The target was a DRBM domain-containing protein from Mycenaceae, possibly a single domain of it: MASSVTRMNNYLQSKGQAHLLSWSESSSGPSNQIAWTIQCKVDGDVLGTGVADTKASAREAAASQALQTLGL

The starting binder was a nanobody, numbered here sequentially along its chain: QVQLVESGGGLVQAGGSLRLSCAASGRTWYVQEMGWFRQAPGKEREFVAAIKWEDGSTYYADSVKGRFTISRDNAKNTVYLQMNSLKPEDTAVYYCAAPIDHIDIRSPEAKLYWGQGTQVTVSS

Folding the sequences together gives this model.
């Protein structure tokens, strides 16, 4: 099963819109309790937000929410 | 904030062919399905054909199966309706449509973006 990040890229590529995909990243908390907040955006529209203890997990969560926003 | 623009309508003799186009613009990443409806004078708007963007699945009204083919151009966010073996009964204004939400385009509960319509007239 492809990751949600991969599915987002594939979907937008199928519409010729992969170049519109972007991500915001921020972190908070002490070094032993980092919380990453990542937003999945298309042409500036926030489609999903993920929060996790690693960038990879937060990005995957953001992409998963973005897929739900798109009904995929 | 999706705009749909149809083109390709016109006058054609029975047995002839036409190809309609519908170009989508705006926030098209929200559009998962596009299709065609038609409305003849004095009749209710009826479903003609649709295509789902992710897997390319197509659906047709029984009255047009075998004669009409819906297709898409991924890079242009455009769908086409190839209409062959046209009959006078196919005379109508043809509208491009796309669901605003995740609801199937054929569902009576779907809220749809609509194009302006393009007239197709089939003479005998």
């Amino acid at each position: 099963m492809a990751s949600s990040v991969t599915r987002m890229n594939n979907y937008l590529q199928s519409k010729g819109q992969a170049h519109l995909l972007s991500w915001s990243e921020s972190s908070s908390g002490p070094s032993n309790q980092i919380a990453w907040t990542i937003q999945c955006k298309v042409d500036g529209d926030v489609l999903g937000t993920g929060v996790a203890d690693t960038k990879a997990s937060a990005r995957e969560a953001a992409a998963s929410q973005a897929l739900q926003t798109l009904g995929l | 904030q999706v705009q749909l623009v149809e083109s390709g309508g016109g006058l054609v003799q029975a047995g002839g062919s036409l190809r309609l186009s519908c170009a989508a613009s705006g926030r098209t990443w929200y559009v998962q399905e596009m299709g065609w409806f038609r409305q003849a004078p004095g009749k209710e708007r009826e479903f003609v054909a649709a295509i789902k963007w992710e897997d390319g699945s197509t659906y047709y009204a029984d009255s047009v199966k075998g004669r009409f083919t819906i297709s898409r151009d991924n890079a242009k966010n455009t769908v086409y309706l190839q209409m062959n073996s046209l009959k006078p009964e196919d005379t109508a204004v043809y509208y491009c449509a796309a669901p605003i939400d995740h609801i199937d385009i054929r569902s009576p509960e779907a809220k749809l973006y609509w194009g302006q319509g393009t007239q197709v007239t089939v003479s005998s």

The site on the target combined helical residues (Y11, L12, S14, K15, Q17, L20 and Q68 to L70), strand residues (V42, D45 and L47) and loop residues (D43, G71 and L72). The nanobody met it mainly through CDR1, residues 27 to 32, with further contacts from CDR2, CDR3 and the framework.

Every structure and binding effect described here was predicted by computation, not measured. Each trial modified the incumbent, the best design so far, and its substitutions were kept only if the variant came out ahead.

## Trial 1: R27N

Predicted binding to the target fell sharply after R27N. The CDR1 arginine had formed a salt bridge with target D45, and the variant could not be placed reliably on the target. Asparagine is shorter and neutral, so it probably lacked the reach and charge for that pairing.

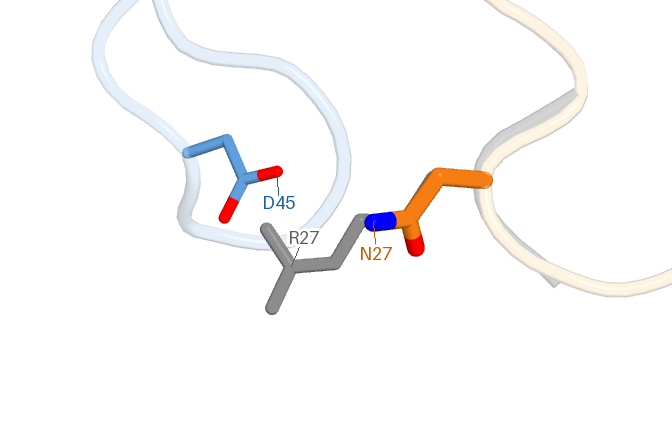
R27N beside target D45, with the old side chain in gray, the new one in orange and the target's residue in blue. Throughout, dashed lines are the polar contacts of just the one model drawn; only those that persist from model to model count as bonds in the text.

## Trial 2: Y30A

In the Y30A variant, the modelled interaction was greatly weakened. The CDR1 tyrosine had rested against target L70, whereas the alanine version found no dependable binding position. Trimming a ring to a methyl group presumably left that leucine uncovered.

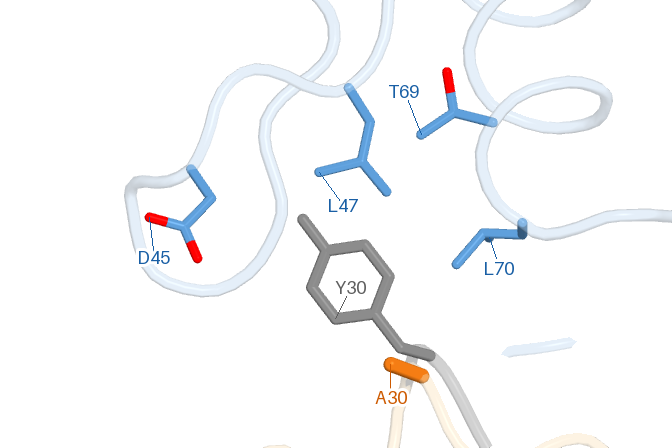
Y30A with target D45, L47, T69 and L70.

## Trial 3: T28W

The predicted affinity of the T28W variant was far below the incumbent's. Binder T28 had made a hydrogen bond to target Q17 and a backbone hydrogen bond with target K15. No trustworthy complex emerged with tryptophan, which lacks threonine's hydroxyl and may have been too bulky for this polar spot.

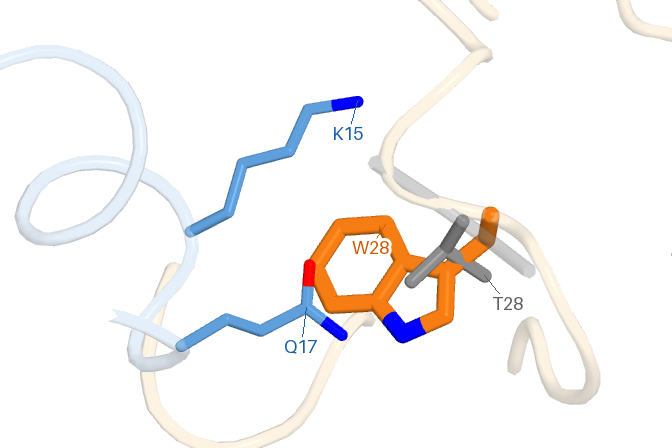
T28W near target K15 and Q17.

## Trial 4: Y30F and W53L

Y30F and W53L were evaluated together, giving a looser predicted binder than the incumbent. Phenylalanine kept the contact with target L70 and also touched target T69. In CDR2, however, W53 had leaned on target K15, and leucine made no lasting contact.

Elsewhere, binder V31 lost its backbone hydrogen bond with target Y11, and binder Q32 and E54 no longer lay against target L72. Either substitution could have caused these losses.

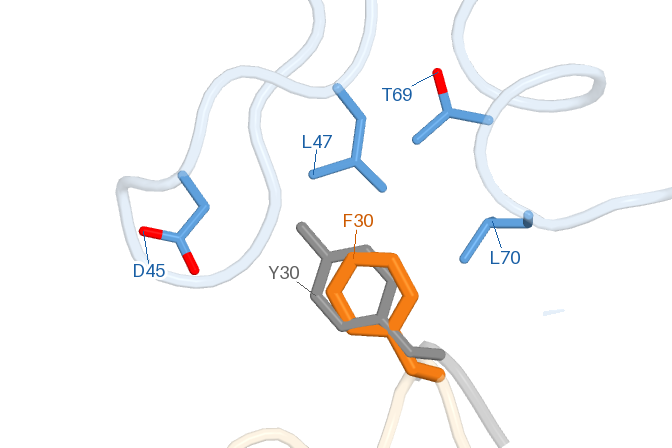
Y30F with target D45, L47, T69 and L70.

## Trial 5: R27L and T28I

There was reason to expect much weaker binding with R27L and T28I. The originals had bonded to target D45, K15 and Q17, while the variant's placement was uncertain. Hydrocarbon side chains offer neither a charge nor a hydroxyl, so both were plausible culprits.

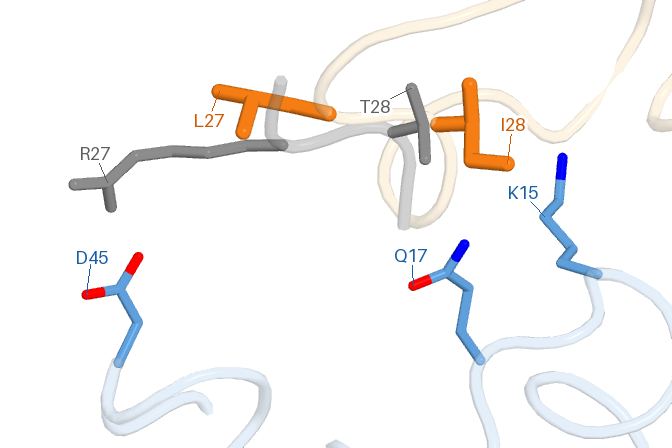
R27L and T28I near target K15, Q17 and D45.

## Trial 6: W53Q and H102L

Predicted binding improved after W53Q and H102L, and this variant became the incumbent. In CDR3, leucine gave up the histidine's hydrogen bond to the backbone of target T69 but stayed against target L70 and G71, a largely nonpolar surface that may have suited it. Glutamine did not keep the tryptophan's hold on target K15.

Binder Y30 gained a hydrogen bond to target D45. Meanwhile, binder V31 lost its backbone bonds with target Y11 and K15, and binder Q32 stopped packing against that tyrosine. This trial alone could not divide the credit between the substitutions.

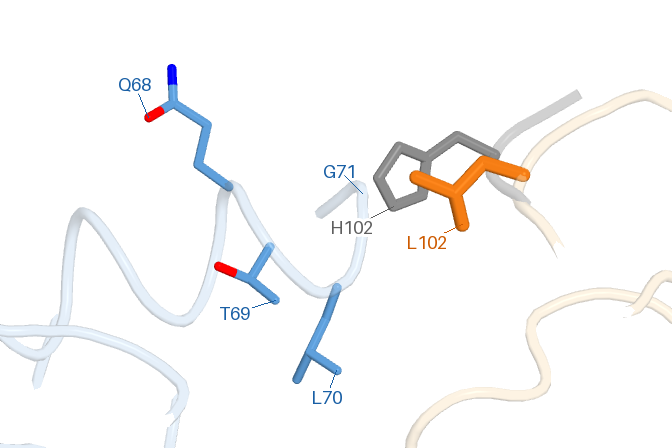
H102L beside target Q68, T69, L70 and G71.

## Trial 7: W29F and Y30A

With W29F and Y30A, the computed interaction was severely weakened. Binder W29 had nestled against target L20, V42 and D43 and made a backbone hydrogen bond with target Y11, while binder Y30 had engaged target D45 and L70. The variant settled into no clear arrangement. Since Y30A had been very costly alone, this said little about phenylalanine at position 29.

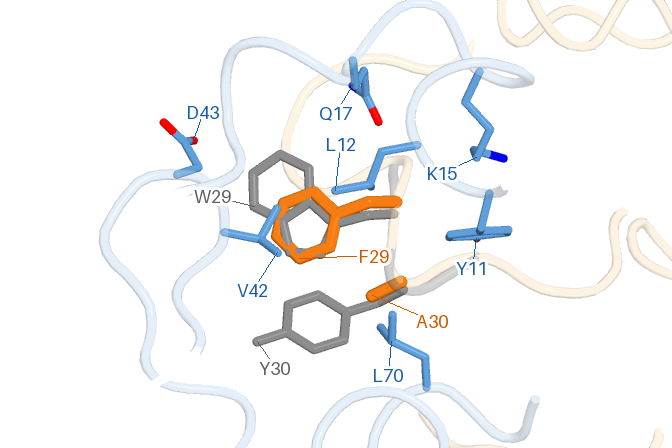
W29F and Y30A among target Y11, L12, K15, Q17, V42, D43 and L70.

## Trial 8: T28A

The T28A variant's expected affinity was far lower than the incumbent's. Threonine had hydrogen-bonded to target Q17, and with alanine the complex could not be modelled convincingly. Small and large replacements had now both fared badly, suggesting that the hydroxyl or threonine's particular shape mattered.

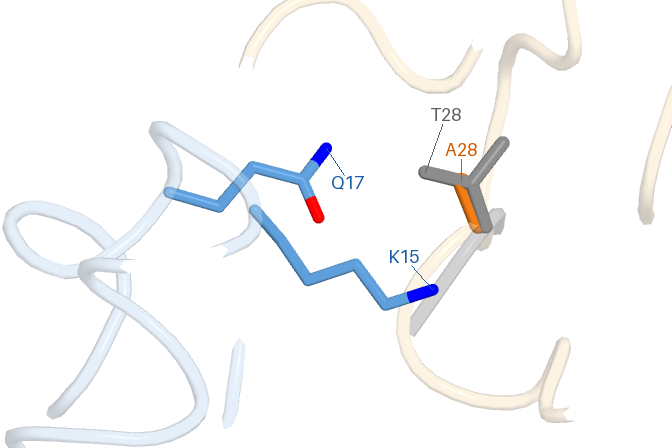
T28A near target K15 and Q17.

## Trial 9: Y30L and Q32L

Y30L with Q32L produced a much looser predicted binder. Binder Y30 had hydrogen-bonded to target D45 and covered target L70, and binder Q32 had hydrogen-bonded to target Y11 and the L70 backbone. Leucine side chains can make none of those bonds, which may be why no reliable complex appeared, although their separate effects were unknown.

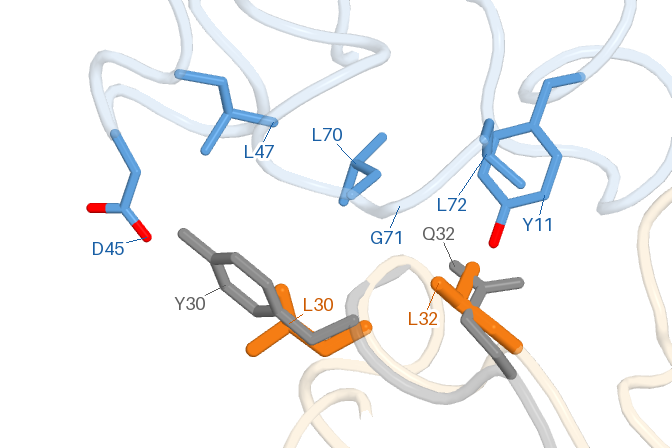
Y30L and Q32L with target Y11, D45, L47, L70, G71 and L72.

## Trial 10: R27K

R27K was expected to make binding stronger, and it was carried into the new incumbent. Lysine formed a salt bridge with target D45, just as arginine had. Keeping that bridge fitted the apparent need for a positive charge here, but the contacts did not explain lysine's advantage.

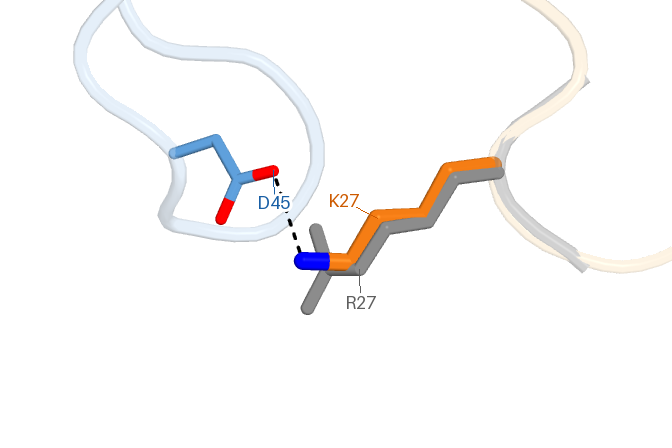
R27K beside target D45.

## Trial 11: K27P

Modelled binding dropped steeply after K27P. The salt bridge to target D45 was no longer possible, and the variant's position on the target was unresolved. Proline may also have constrained the CDR1 backbone, but the missing charge was what it shared with asparagine and leucine at this position.

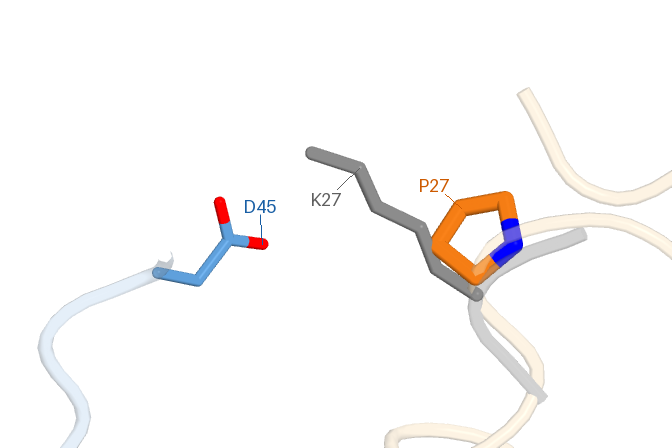
K27P and target D45, with the variant laid onto the earlier design's pose.

## Trial 12: V31I

In the V31I variant, the predicted interaction was essentially preserved, and the incumbent stayed. Both valine and isoleucine only grazed target Y11 and K15. The extra carbon in this CDR1 side chain apparently had room but nothing useful to touch.

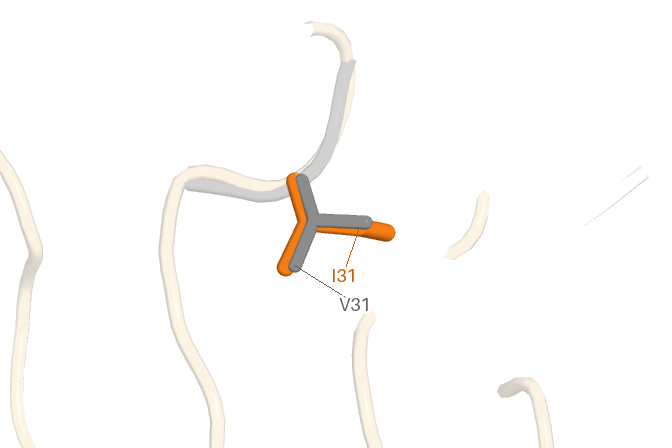
V31I, with no target residue close enough to be drawn.

## Trial 13: Q32S and E54P

The computed affinity with Q32S and E54P was about the same as the incumbent's, so neither was kept. Binder Q32 had hydrogen-bonded to target Y11 and the L70 backbone and lain against target L70 and L72, while the shorter serine made no persistent contact. In CDR2, proline touched target L72 as glutamate had.

Either the glutamine's contacts were worth less than they looked, or the nonpolar proline made up for them.

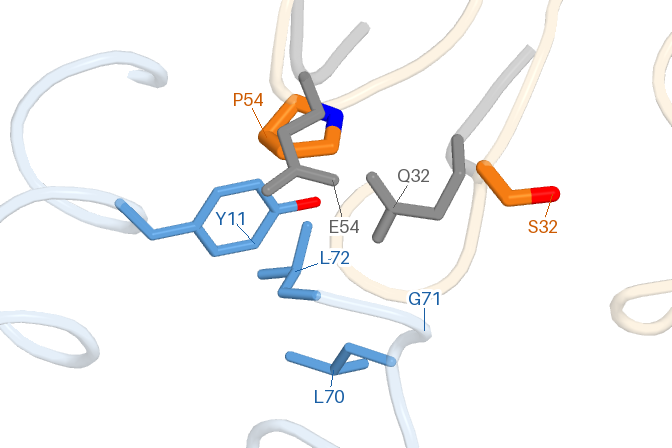
Q32S and E54P with target Y11, L70, G71 and L72.

## Trial 14: L102I

L102I gave a looser predicted binder than the incumbent. Leucine had touched target L70 and G71, but isoleucine retained only G71. The two are isomers, so shape was the likely cause: isoleucine branches nearer the backbone and may not have extended toward L70 as well.

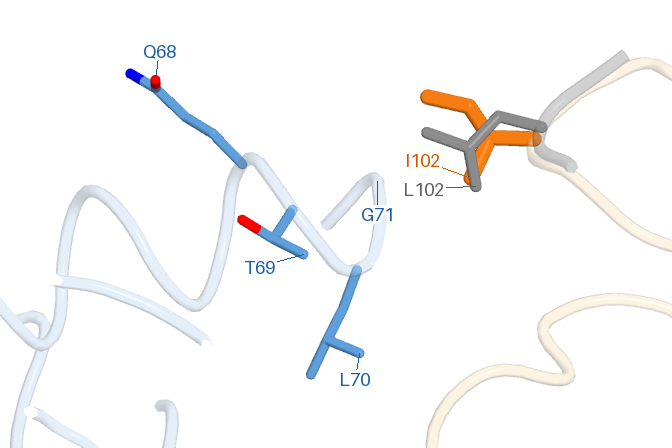
L102I beside target Q68, T69, L70 and G71.

## Trial 15: Q53W

Restoring the original tryptophan with Q53W was expected to weaken binding. Glutamine had merely brushed target K15, whereas tryptophan pressed against it. Binder T28 and V31 regained backbone hydrogen bonds with that lysine, and binder Q32 again packed against target Y11, but framework residue N77 lost its hydrogen bond to target K15.

This isolated a predicted preference for glutamine over tryptophan at position 53. The contacts did not readily explain it, as the less favored variant gained more than it lost.

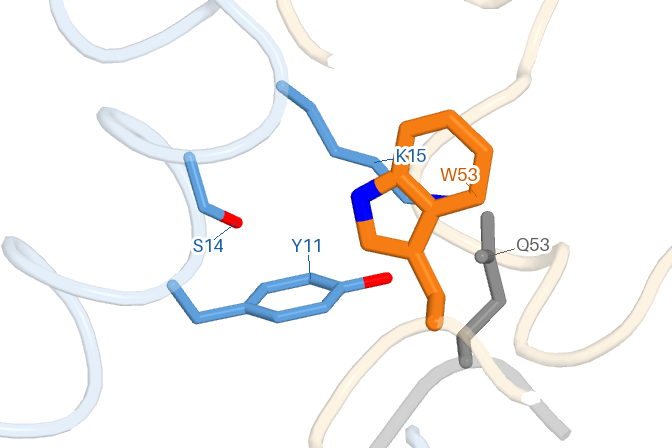
Q53W near target Y11, S14 and K15.

## Trial 16: Q53A and E54D

Predicted binding was reduced after Q53A and E54D. Alanine lost even the glutamine's faint contact with target K15, and aspartate scarcely reached target L72, where glutamate had rested. Shortening both side chains may have drawn CDR2 out of useful range, though neither was tested alone.

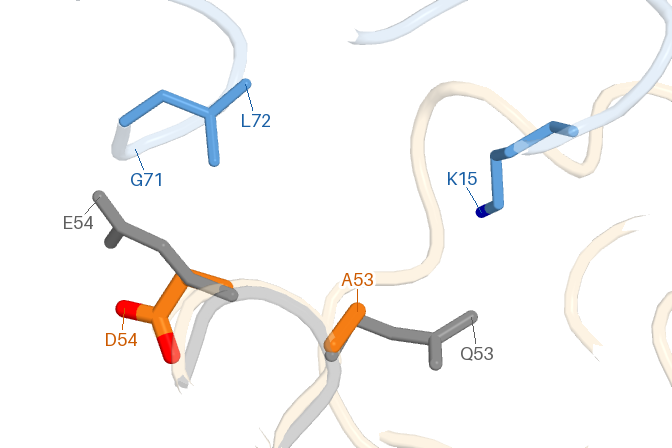
Q53A and E54D with target K15, G71 and L72.

## Trial 17: V31K

In the V31K variant, the modelled interaction was drastically weakened. Valine had only skimmed target Y11 and K15, yet lysine left the nanobody without a credible placement. Given that isoleucine was tolerated, the long, charged side chain may have been repelled by target K15 or disturbed the loop.

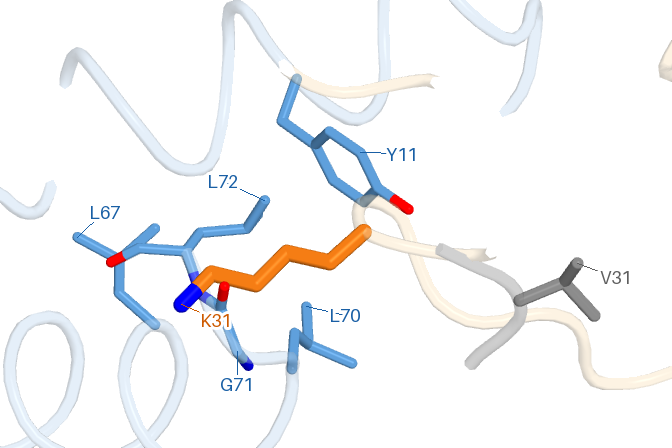
V31K laid onto the earlier design's pose, with target Y11, L67, L70, G71 and L72.

## Trial 18: W29T and L102Y

Predicted affinity with W29T and L102Y was far below the incumbent's, and no well-defined complex formed in the model. Threonine was probably too small to replace tryptophan against target L20, V42 and D43. Tyrosine may also have crowded target L70 and G71, where leucine had sat, so the blame could not be assigned.

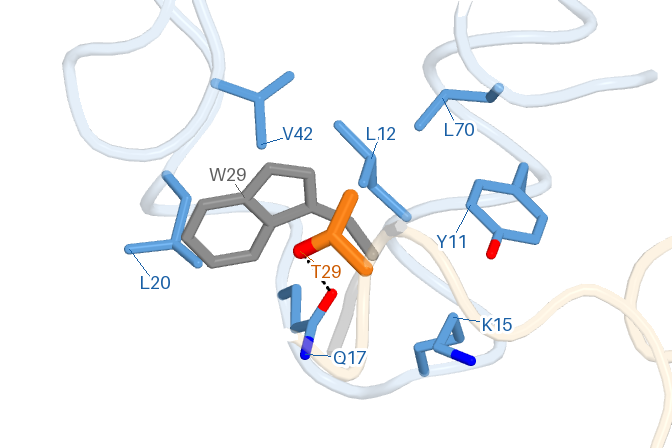
W29T among target Y11, L12, K15, Q17, L20, V42 and L70.

## Trial 19: K27L and L102D

K27L with L102D yielded a much looser predicted binder, whose position on the target remained doubtful. The first substitution removed the charge that paired with target D45. The second put a carboxylate where leucine had met target L70 and G71, which offer no countercharge. Either mismatch might have been enough.

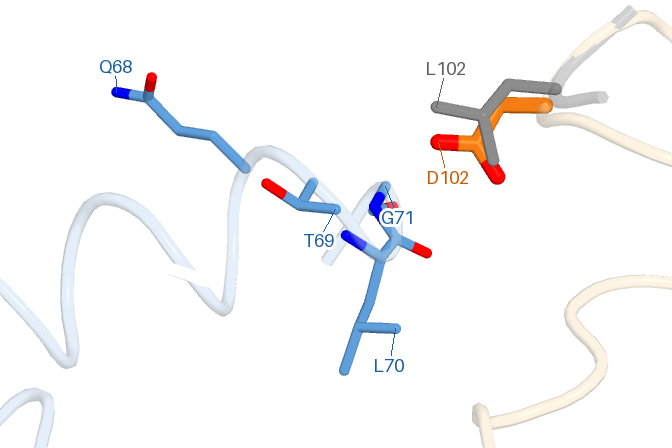
L102D laid onto the earlier design's pose, with target Q68, T69, L70 and G71.

## What this target wants

The best design was the trial 10 variant, carrying R27K, W53Q and H102L: QVQLVESGGGLVQAGGSLRLSCAASGKTWYVQEMGWFRQAPGKEREFVAAIKQEDGSTYYADSVKGRFTISRDNAKNTVYLQMNSLKPEDTAVYYCAAPIDLIDIRSPEAKLYWGQGTQVTVSS

It was predicted to bind far better than the starting nanobody, with moderate confidence in the modelled interface.

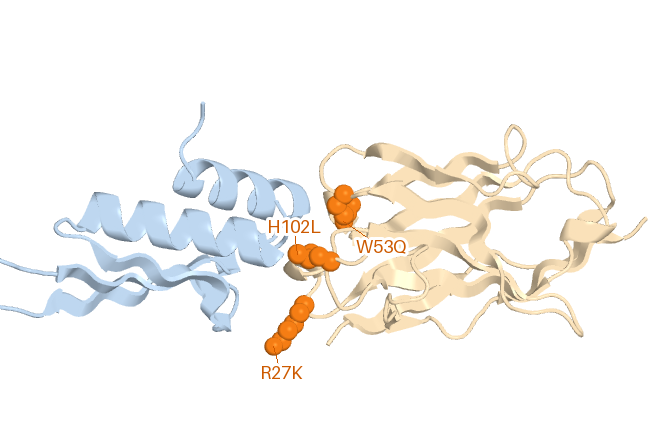
The whole final complex, with the target in pale blue, the binder in pale orange and the side chains that differ from the start as orange spheres.

The predictions favor an interface carried by binder residues 27 to 30. Position 27 wants a positive charge for target D45, preferably lysine, and position 28 wants threonine for target Q17. Tryptophan at 29 covers target L20, V42 and D43, although it was never replaced alone. Tyrosine at 30 offers both a hydrogen bond to target D45 and a ring against target L47 and L70.

Around that core, they favor leucine over isoleucine at binder position 102, facing target L70 and G71, and glutamine over tryptophan at 53. Position 31 accepts valine or isoleucine. Binder Q32 and E54 contact the target around Y11, L70 and L72, but could be exchanged together for serine and proline at little predicted cost.

The changes to avoid, on these predictions, are neutralizing binder position 27, replacing T28, stripping the ring from 30 and putting lysine at 31. Shrinking W29, shortening 53 and 54 together, and placing aspartate or tyrosine at 102 also look risky, though that evidence comes only from paired substitutions.